# Fitting a nanobody against a strand of UPF0125 protein DFR28_10846

A glutamate juts from a strand of the target, UPF0125 protein DFR28_10846 from Gammaproteobacteria, just beyond a run of tryptophan, isoleucine and phenylalanine. The binder, a 126-residue nanobody, meets this strand with its CDR2 and CDR3 loops. All structures and binding effects here are computed predictions rather than measurements.

Target sequence: MHNIDVAIVYATAEQQWIFETQVARGTSAGDLLMMSGFLQKVPDLDGRAVSDLSLGVYAQKVTDDHLLQPNDRVEIYRPLLADPKEVRRQLALVGKTMGKN

Starting binder: EVQLQASGGGLVQAGGSLRLSCAASGRTDSISALAWFRQAPGKEREFVTAILWRIGSTSYTDSVKGRFTISRDNAKNTVYLEMNSLKPEDTAVYYCATDPRGRIVPIDEPEEYEYWGQGTQVTVSS

Here is the predicted structure of the unmutated complex.
């Protein structure tokens, strides 16, 4: 089983949170978020479900089912777009869908 | 057990350029991020830039974006900070620091970094 290097990033105007680790191939972005404890450590994100997050990889929006590639940096967008209908509508404009509601 | 060696500081005229180096040794396979901080006289240490050790992703404080470039030479376990268009406000002692792998910390908080190099003085004259 080959491990790949990946990271999680969350930024505000005041701070930038980052976590770099190795995961097995076949790990999803959602798996990484749950395994790492990142959401619990970052105050703004504590209590949020992985499925409710807006995620990206190198400025491309992804879902929590995204299979990580080597050197992926999972970006958590600020929760100002917490309305799932609005997030889904915005992603449809770029050809992506958040969740299966 | 990571040792960091920062070098490359000096005196330069405003508008000039310098390149700082931070060479890492020891357990470099345990490094997560390498960051540069700077401290001007009478001020607190402030975040400048960081690079993820393995992935190479970078971050910059706003005041240096477009002027400073951080990079990594994997073969030498060395990180460089290329500083262009230097201003007198950039005058400070510059420090490199690393955090060990497996910690979730704010990248721009100096208190969260475990290993520090000795500083290198950068002086920018008018």
């Amino acid at each position: 089983m080959h491990n790949i290097d990946v990271a999680i990033v969350y930024a505000t105007a005041e701070q930038q949170w980052i976590f770099e680790t190795q995961v097995a191939r076949g790990t999803s972005a959602g798996d990484l978020l749950m395994m790492s404890g990142f959401l619990q450590k970052v105050p703004d994100l504590d209590g949020r479900a992985v499925s409710d997050l807006s995620l990206g990889v190198y400025a491309q929006k992804v879902t929590d089912d995204h299979l990580l590639q080597p050197n992926d940096r999972v970006e958590i967008y600020r929760p100002l777009l917490a309305d799932p209908k609005e997030v889904r509508r915005q992603l449809a404009l770029v050809g992506k869908t958040m969740g299966k509601n | 057990e990571v040792q960091l060696q920062a070098s490359g500081g000096g005196l330069v005229q405003a508008g000039g350029s310098l390149r700082l180096s931070c060479a890492a040794s020891g357990r470099t396979d345990s490094i997560s991020a390498l960051a540069w901080f700077r401290q001007a006289p009478g001020k607190e240490r402030e975040f400048v830039t960081a690079i993820l050790w393995r992935i190479g992703s970078t971050s910059y404080t706003d005041s240096v974006k477009g002027r400073f470039t951080i990079s990594r030479d994997n073969a030498k376990n060395t990180v460089y900070l290329e500083m262009n268009s230097l201003k007198p406000e950039d005058t400070a002692v510059y420090y490199c620091a690393t955090d060990p792998r497996g910690r979730i910390v704010p990248i721009d908080e100096p208190e969260e970094y475990e290993y520090w190099g000795q500083g290198t003085q950068v002086t920018v004259s008018s």

Numbering is sequential along each chain, with no antibody scheme. Every change is in the binder, and each mutant is compared with the baseline, the best design so far.

## The loops around the strand

In the binder's CDR2, Ile55 rests on target Asp5, Glu20 and Asn71, with a backbone hydrogen bond to Glu20, and Ser57 hydrogen-bonds to target Arg73. In CDR3, Arg101 grazes target Gln22, while Ile107 pairs backbones with target Gln16 and lies against it and Ile18. Is binding hurt by combining arginine in place of Ile55, leucine in place of Ser57, tryptophan in place of Arg101 and valine in place of Ile107?

Yes, predicted binding falls. The mutant cannot be placed on the target with confidence, so neither its contacts nor the responsible change can be identified.

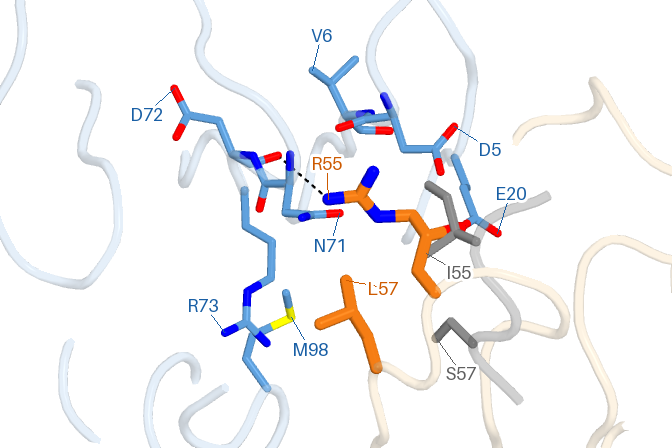
Arginine in place of Ile55 and leucine in place of Ser57 near target Asp5, Glu20, Asn71 and Arg73, with old side chains gray, new ones orange and target residues blue. Each close-up shows one of several predicted models, with close polar atoms joined by dashes; the description keeps to bonds found in a majority of the models.

Binder Arg103 only brushes target Ile18 and Phe19. With lysine in place of Arg103, should we expect to keep, gain or lose binding?

The mutant is predicted to keep it. Lysine preserves the charge and the faint contact, which probably explains the tie. Elsewhere, binder Arg101 gains a salt bridge to target Asp5 and binder Pro106 leaves target Gln15. The starting design remains the baseline.

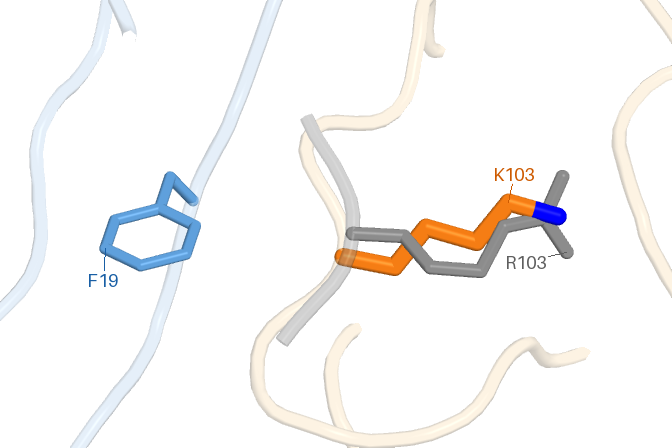
Lysine in place of Arg103 beside target Phe19, with the old binder laid onto the new pose.

Binder Ala33 has no lasting target contact, Pro106 lies on target Gln15 and Trp17, and Arg101 and Arg103 make the light contacts already described. In what direction, if any, does binding move with leucine in place of Ala33, leucine in place of Arg101, lysine in place of Arg103 and isoleucine in place of Pro106?

Sharply upward, by prediction, and all four changes enter the baseline. Leu101 settles on target Glu20 and Thr21, while the other three largely repeat their predecessors' contacts. Binder Ser32 gains a hydrogen bond to target Glu20, and binder Gly102 pairs backbones with it, although binder Ile104 leaves target Trp17 and binder Glu109 loses its bond to target Gln15. A closer fit around Glu20 may explain the gain, but no single change can take the credit.

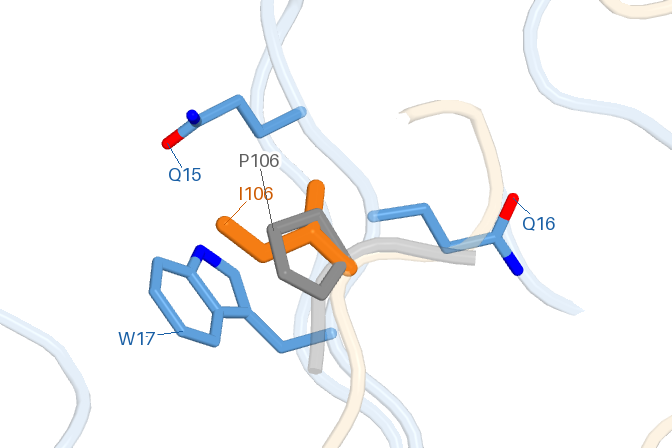
Isoleucine in place of Pro106 by target Gln15, Gln16 and Trp17, with the old binder laid onto the new pose.

## Around the target's glutamate

Binder Ser32 and Ser59 hydrogen-bond to target Glu20 and Gln16, respectively. Binder Leu52 covers target Ile18 and Glu20, and Ile106 covers target Gln15 and Trp17. Do asparagine in place of Ser32, serine in place of Leu52, tryptophan in place of Ser59 and glutamine in place of Ile106 together make a weaker binder?

Yes, it is predicted to be weaker, and the baseline stands. Ser52 hydrogen-bonds to target Glu20, Trp59 reaches target Ile18, Thr97 and Met98, and Gln106 retains target Trp17. However, both original serine bonds vanish, as do the backbone bonds from binder Arg54 and Ile55 to target Glu20. These losses may outweigh the additions, though the four effects cannot be separated.

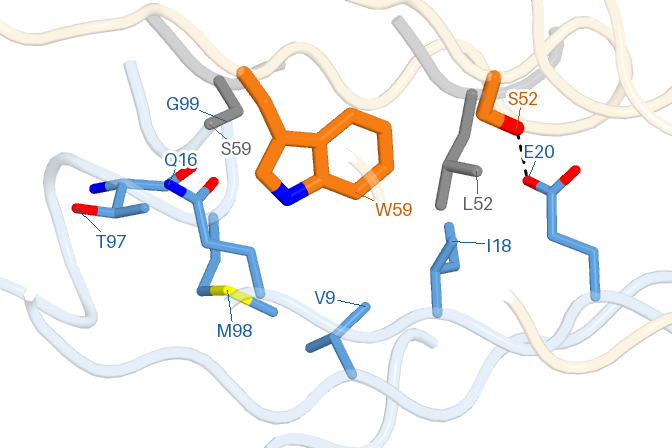
Tryptophan in place of Ser59 and serine in place of Leu52 near target Gln16, Ile18, Glu20, Thr97 and Met98.

Binder Ser32, in CDR1, offers its hydroxyl to target Glu20. Could lysine in place of Ser32 boost binding?

No, it is predicted to reduce binding greatly. Despite its opposite charge, lysine hardly reaches Glu20, and binder Arg54 and Ile55 lose their backbone bonds to that residue. The long side chain apparently cannot reproduce serine's short, well-aimed bond.

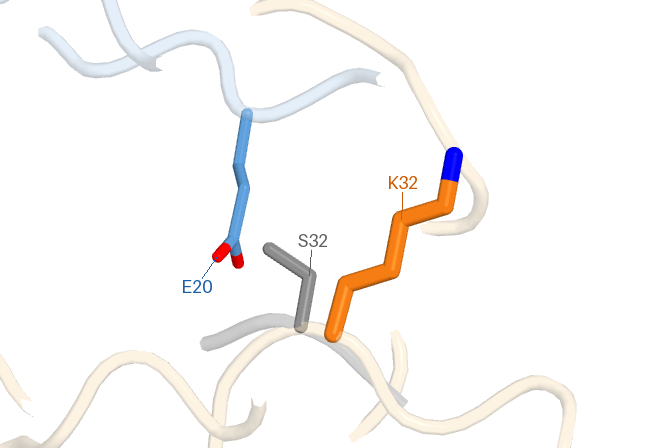
Lysine in place of Ser32 near target Glu20.

## The rim of CDR3

Binder Asp108 makes glancing contact with target Glu14. Does glycine in place of Asp108 hurt binding?

No, it is predicted to help, and glycine joins the baseline. Gly108 has no steady contact with the target. Removing a negative charge near another acid may relieve repulsion, or glycine may let the loop turn more easily.

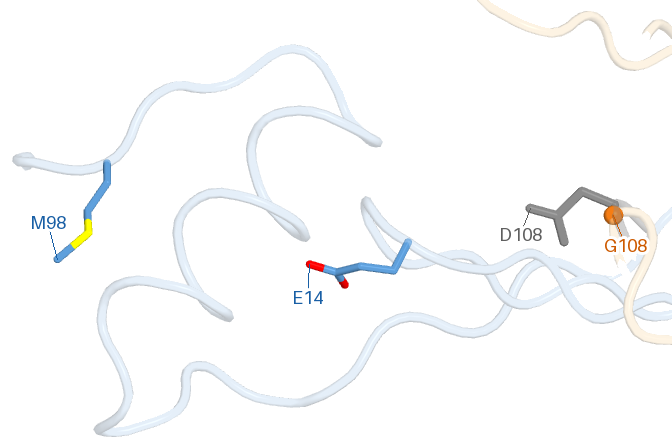
Glycine in place of Asp108 near target Glu14 and Met98.

## Nonpolar side chains along the strand

Binder Leu52 lies across target Ile18 and Glu20. Is a mutant with isoleucine in place of Leu52 expected to keep, gain or lose binding?

It is expected to lose binding. Isoleucine touches the same residues, but binder Ile55 loses its backbone bond to target Glu20. Branching closer to the backbone may fit this space less well.

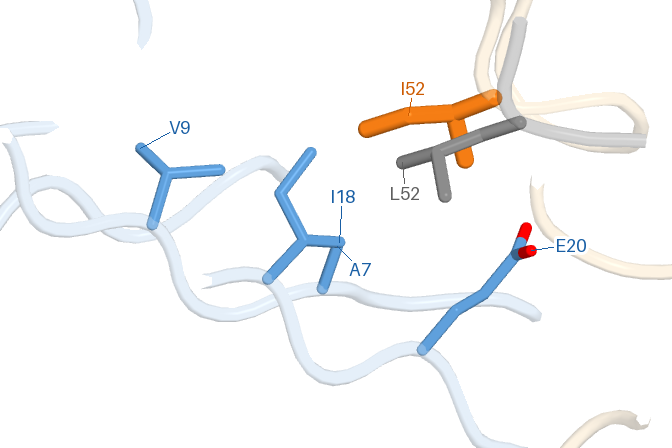
Isoleucine in place of Leu52 among target Ala7, Val9, Ile18 and Glu20.

Which way would valine in place of Leu52, over the same two target residues, move binding?

Downward, in the prediction, so leucine stays. Valine also reaches Ile18 and Glu20, and the contacts alone do not explain the drop. It shares isoleucine's early branch, again suggesting that shape matters as well as greasiness.

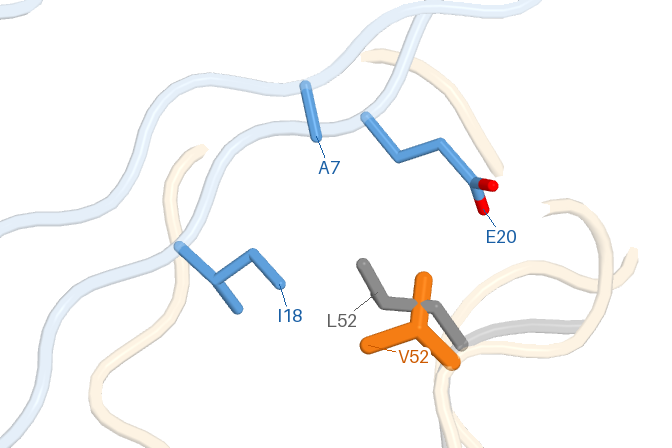
Valine in place of Leu52 beside target Ala7, Ile18 and Glu20.

Binder Ile104 nestles against target Phe19, Phe38 and Lys41. Does glycine in place of Ile104 weaken the binder?

Yes, predicted binding is far weaker. Glycine only skims target Ile18, Phe19 and Lys41, the pose shifts, and binder Arg54 loses its backbone bond to target Glu20. The isoleucine probably anchors CDR3 by covering the two aromatic rings.

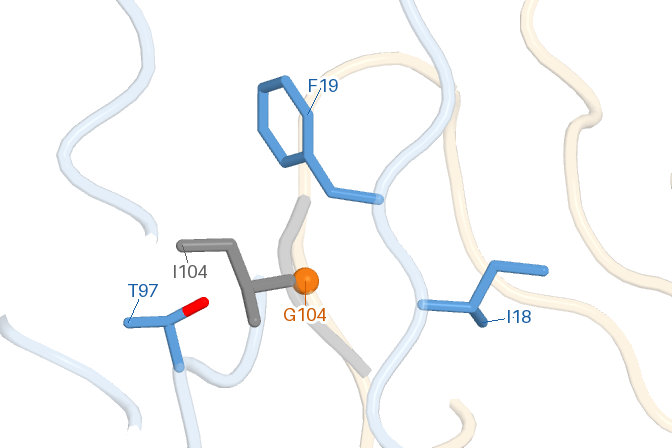
Glycine in place of Ile104 near target Ile18, Phe19 and Thr97, with the old binder laid onto the new pose.

Binder Ile107 pairs backbones with target Gln16, and also presses on it and on target Ile18. Could phenylalanine in place of Ile107 strengthen binding?

No, a large loss is predicted. Phenylalanine keeps these contacts, but binder Ser59 loses its hydrogen bond to target Gln16. The ring may be too bulky for the space.

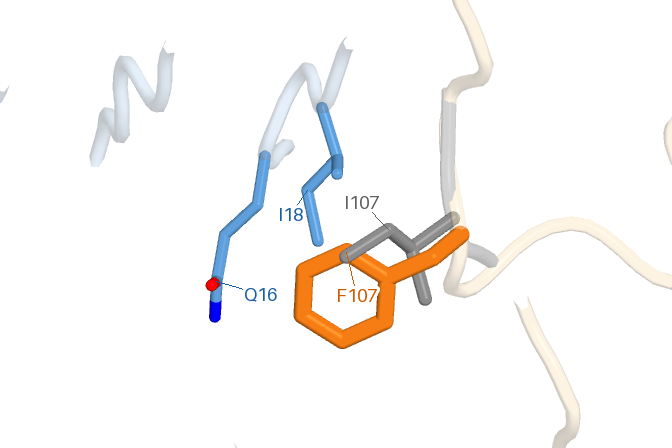
Phenylalanine in place of Ile107 against target Gln16 and Ile18.

Binder Ile55 sits on target Asp5 and Asn71, with its backbone bonded to target Glu20. Does leucine in place of Ile55 hurt binding?

No, predicted binding is essentially unchanged, and the baseline keeps isoleucine. Leucine preserves the bond and also lies against target Val6, Glu20 and Arg73. This spot seems to accept either shape, and touching more residues brings no evident benefit.

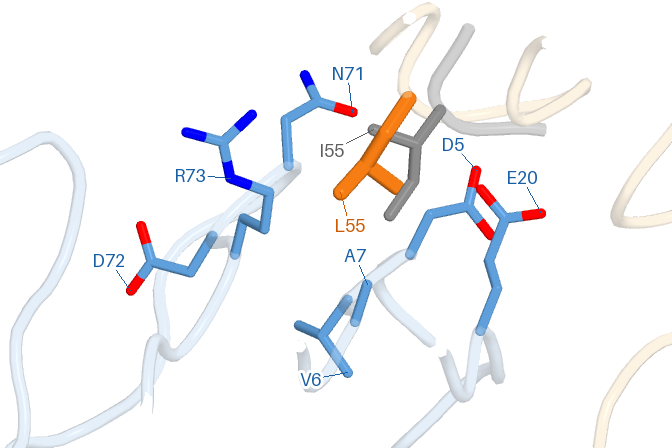
Leucine in place of Ile55 among target Asp5, Val6, Glu20, Asn71 and Arg73.

## CDR3 from its base outward

Binder Asp99, at the base of CDR3, has no steady target contact. With alanine in place of Asp99, is binding expected to hold, rise or fall?

It is expected to rise a great deal, and this mutant becomes the baseline. Alanine also stays clear of the target. Binder Ser32 now nestles against target Glu20, while binder Arg54 loses its backbone bond there. These shifts hardly explain so large a gain. Removing the charge may help the loop settle or ease its approach to an acidic site.

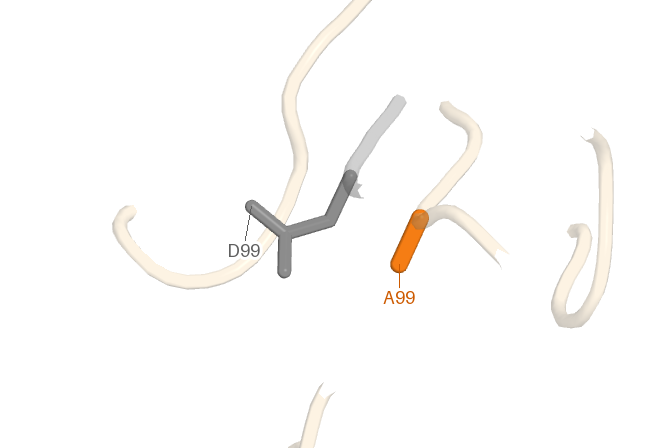
Alanine in place of Asp99, with no target residue close enough to be drawn.

Binder Ile104 still covers target Phe19, Phe38 and Lys41. In what direction would glutamate in place of Ile104 move binding?

The prediction is downward. Glutamate keeps those neighbours, adds target Trp17 and forms a salt bridge with Lys41. The bridge probably cannot repay the cost of putting a charge against aromatic rings. Like glycine, glutamate lacks isoleucine's nonpolar bulk.

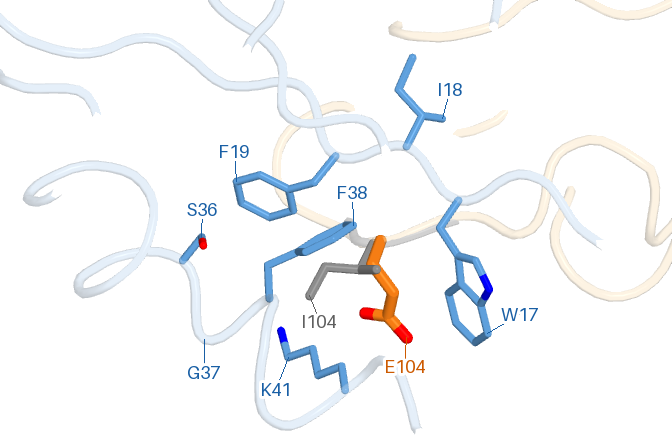
Glutamate in place of Ile104 among target Trp17, Phe19, Phe38 and Lys41.

Binder Ile107 continues to hold target Gln16 and Ile18. On the baseline carrying Ala99, does phenylalanine in place of Ile107 make a weaker binder?

Yes, a much weaker one by prediction. The ring keeps the old contacts and reaches target Thr97. This time binder Ser59 loses no bond, so poor fit of the ring is the likelier explanation for both results.

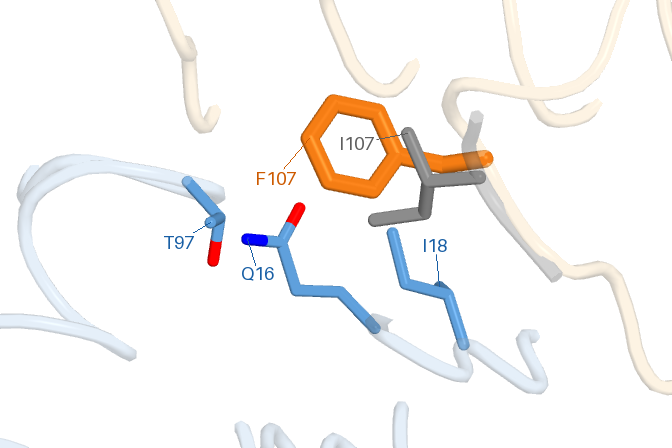
Phenylalanine in place of Ile107 near target Gln16, Ile18 and Thr97.

## Where CDR1 meets the glutamate

Binder Ser32 now both touches and hydrogen-bonds to target Glu20. Could methionine in place of Ser32 boost binding?

No, it is predicted to reduce binding. Methionine lies on target Phe19 and Glu20 but has no hydroxyl, and the added surface apparently cannot replace the hydrogen bond.

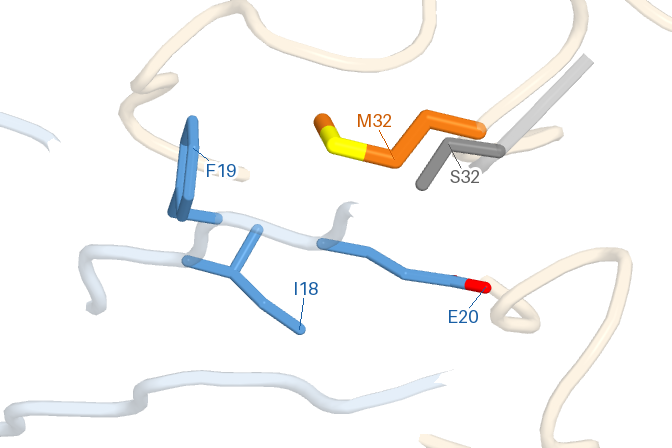
Methionine in place of Ser32 beside target Ile18, Phe19 and Glu20.

Does valine in place of Ser32, the hydrogen-bond partner of target Glu20, hurt binding?

Yes, the predicted loss is large. Valine touches Glu20 without bonding to it, and binder Arg54 no longer rests against that residue. Every replacement tried here gives up serine's bond, which points to the small hydroxyl as the useful feature.

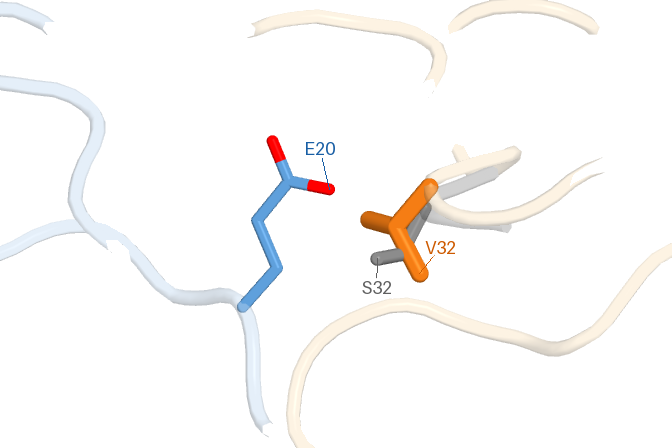
Valine in place of Ser32 beside target Glu20.

## What the target wants

The best design is the mutant that introduced Ala99, which also carries Leu33, Leu101, Lys103, Ile106 and Gly108. Its modelled interface is confident, and its predicted binding is far better than that of the start.

Final binder: EVQLQASGGGLVQAGGSLRLSCAASGRTDSISLLAWFRQAPGKEREFVTAILWRIGSTSYTDSVKGRFTISRDNAKNTVYLEMNSLKPEDTAVYYCATAPLGKIVIIGEPEEYEYWGQGTQVTVSS

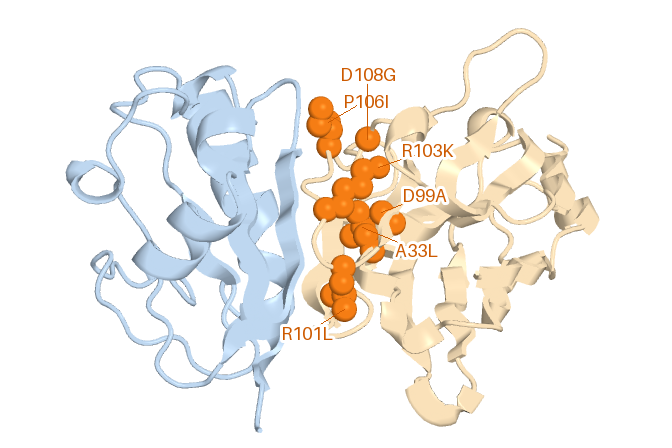
The whole final complex, with the target pale blue, the binder pale orange and side chains that differ from the start as orange spheres.

The predictions favor a CDR3 that runs along the target strand, with binder Gly102, Val105 and Ile107 pairing backbones with target Glu20, Ile18 and Gln16, respectively. Around target Glu20, they favor a small hydroxyl at binder position 32 and leucine at 52. At binder position 104 they favor nonpolar bulk over target Phe19 and Phe38, and at 107 isoleucine rather than a ring. Position 55 accepts isoleucine or leucine.

Binder Leu101 and Ile106 add nonpolar contact, though neither was tested alone. Polar links complete the modelled interface, from binder Arg54 to target Asp5, Ser57 to target Arg73 and Ser59 to target Gln16.

The predictions argue against aspartate at binder positions 99 and 108, larger side chains at 32, early branching at 52, glycine or an acid at 104, and phenylalanine at 107. On this target, they reward a close fit and the removal of poorly placed acids more than extra contacts.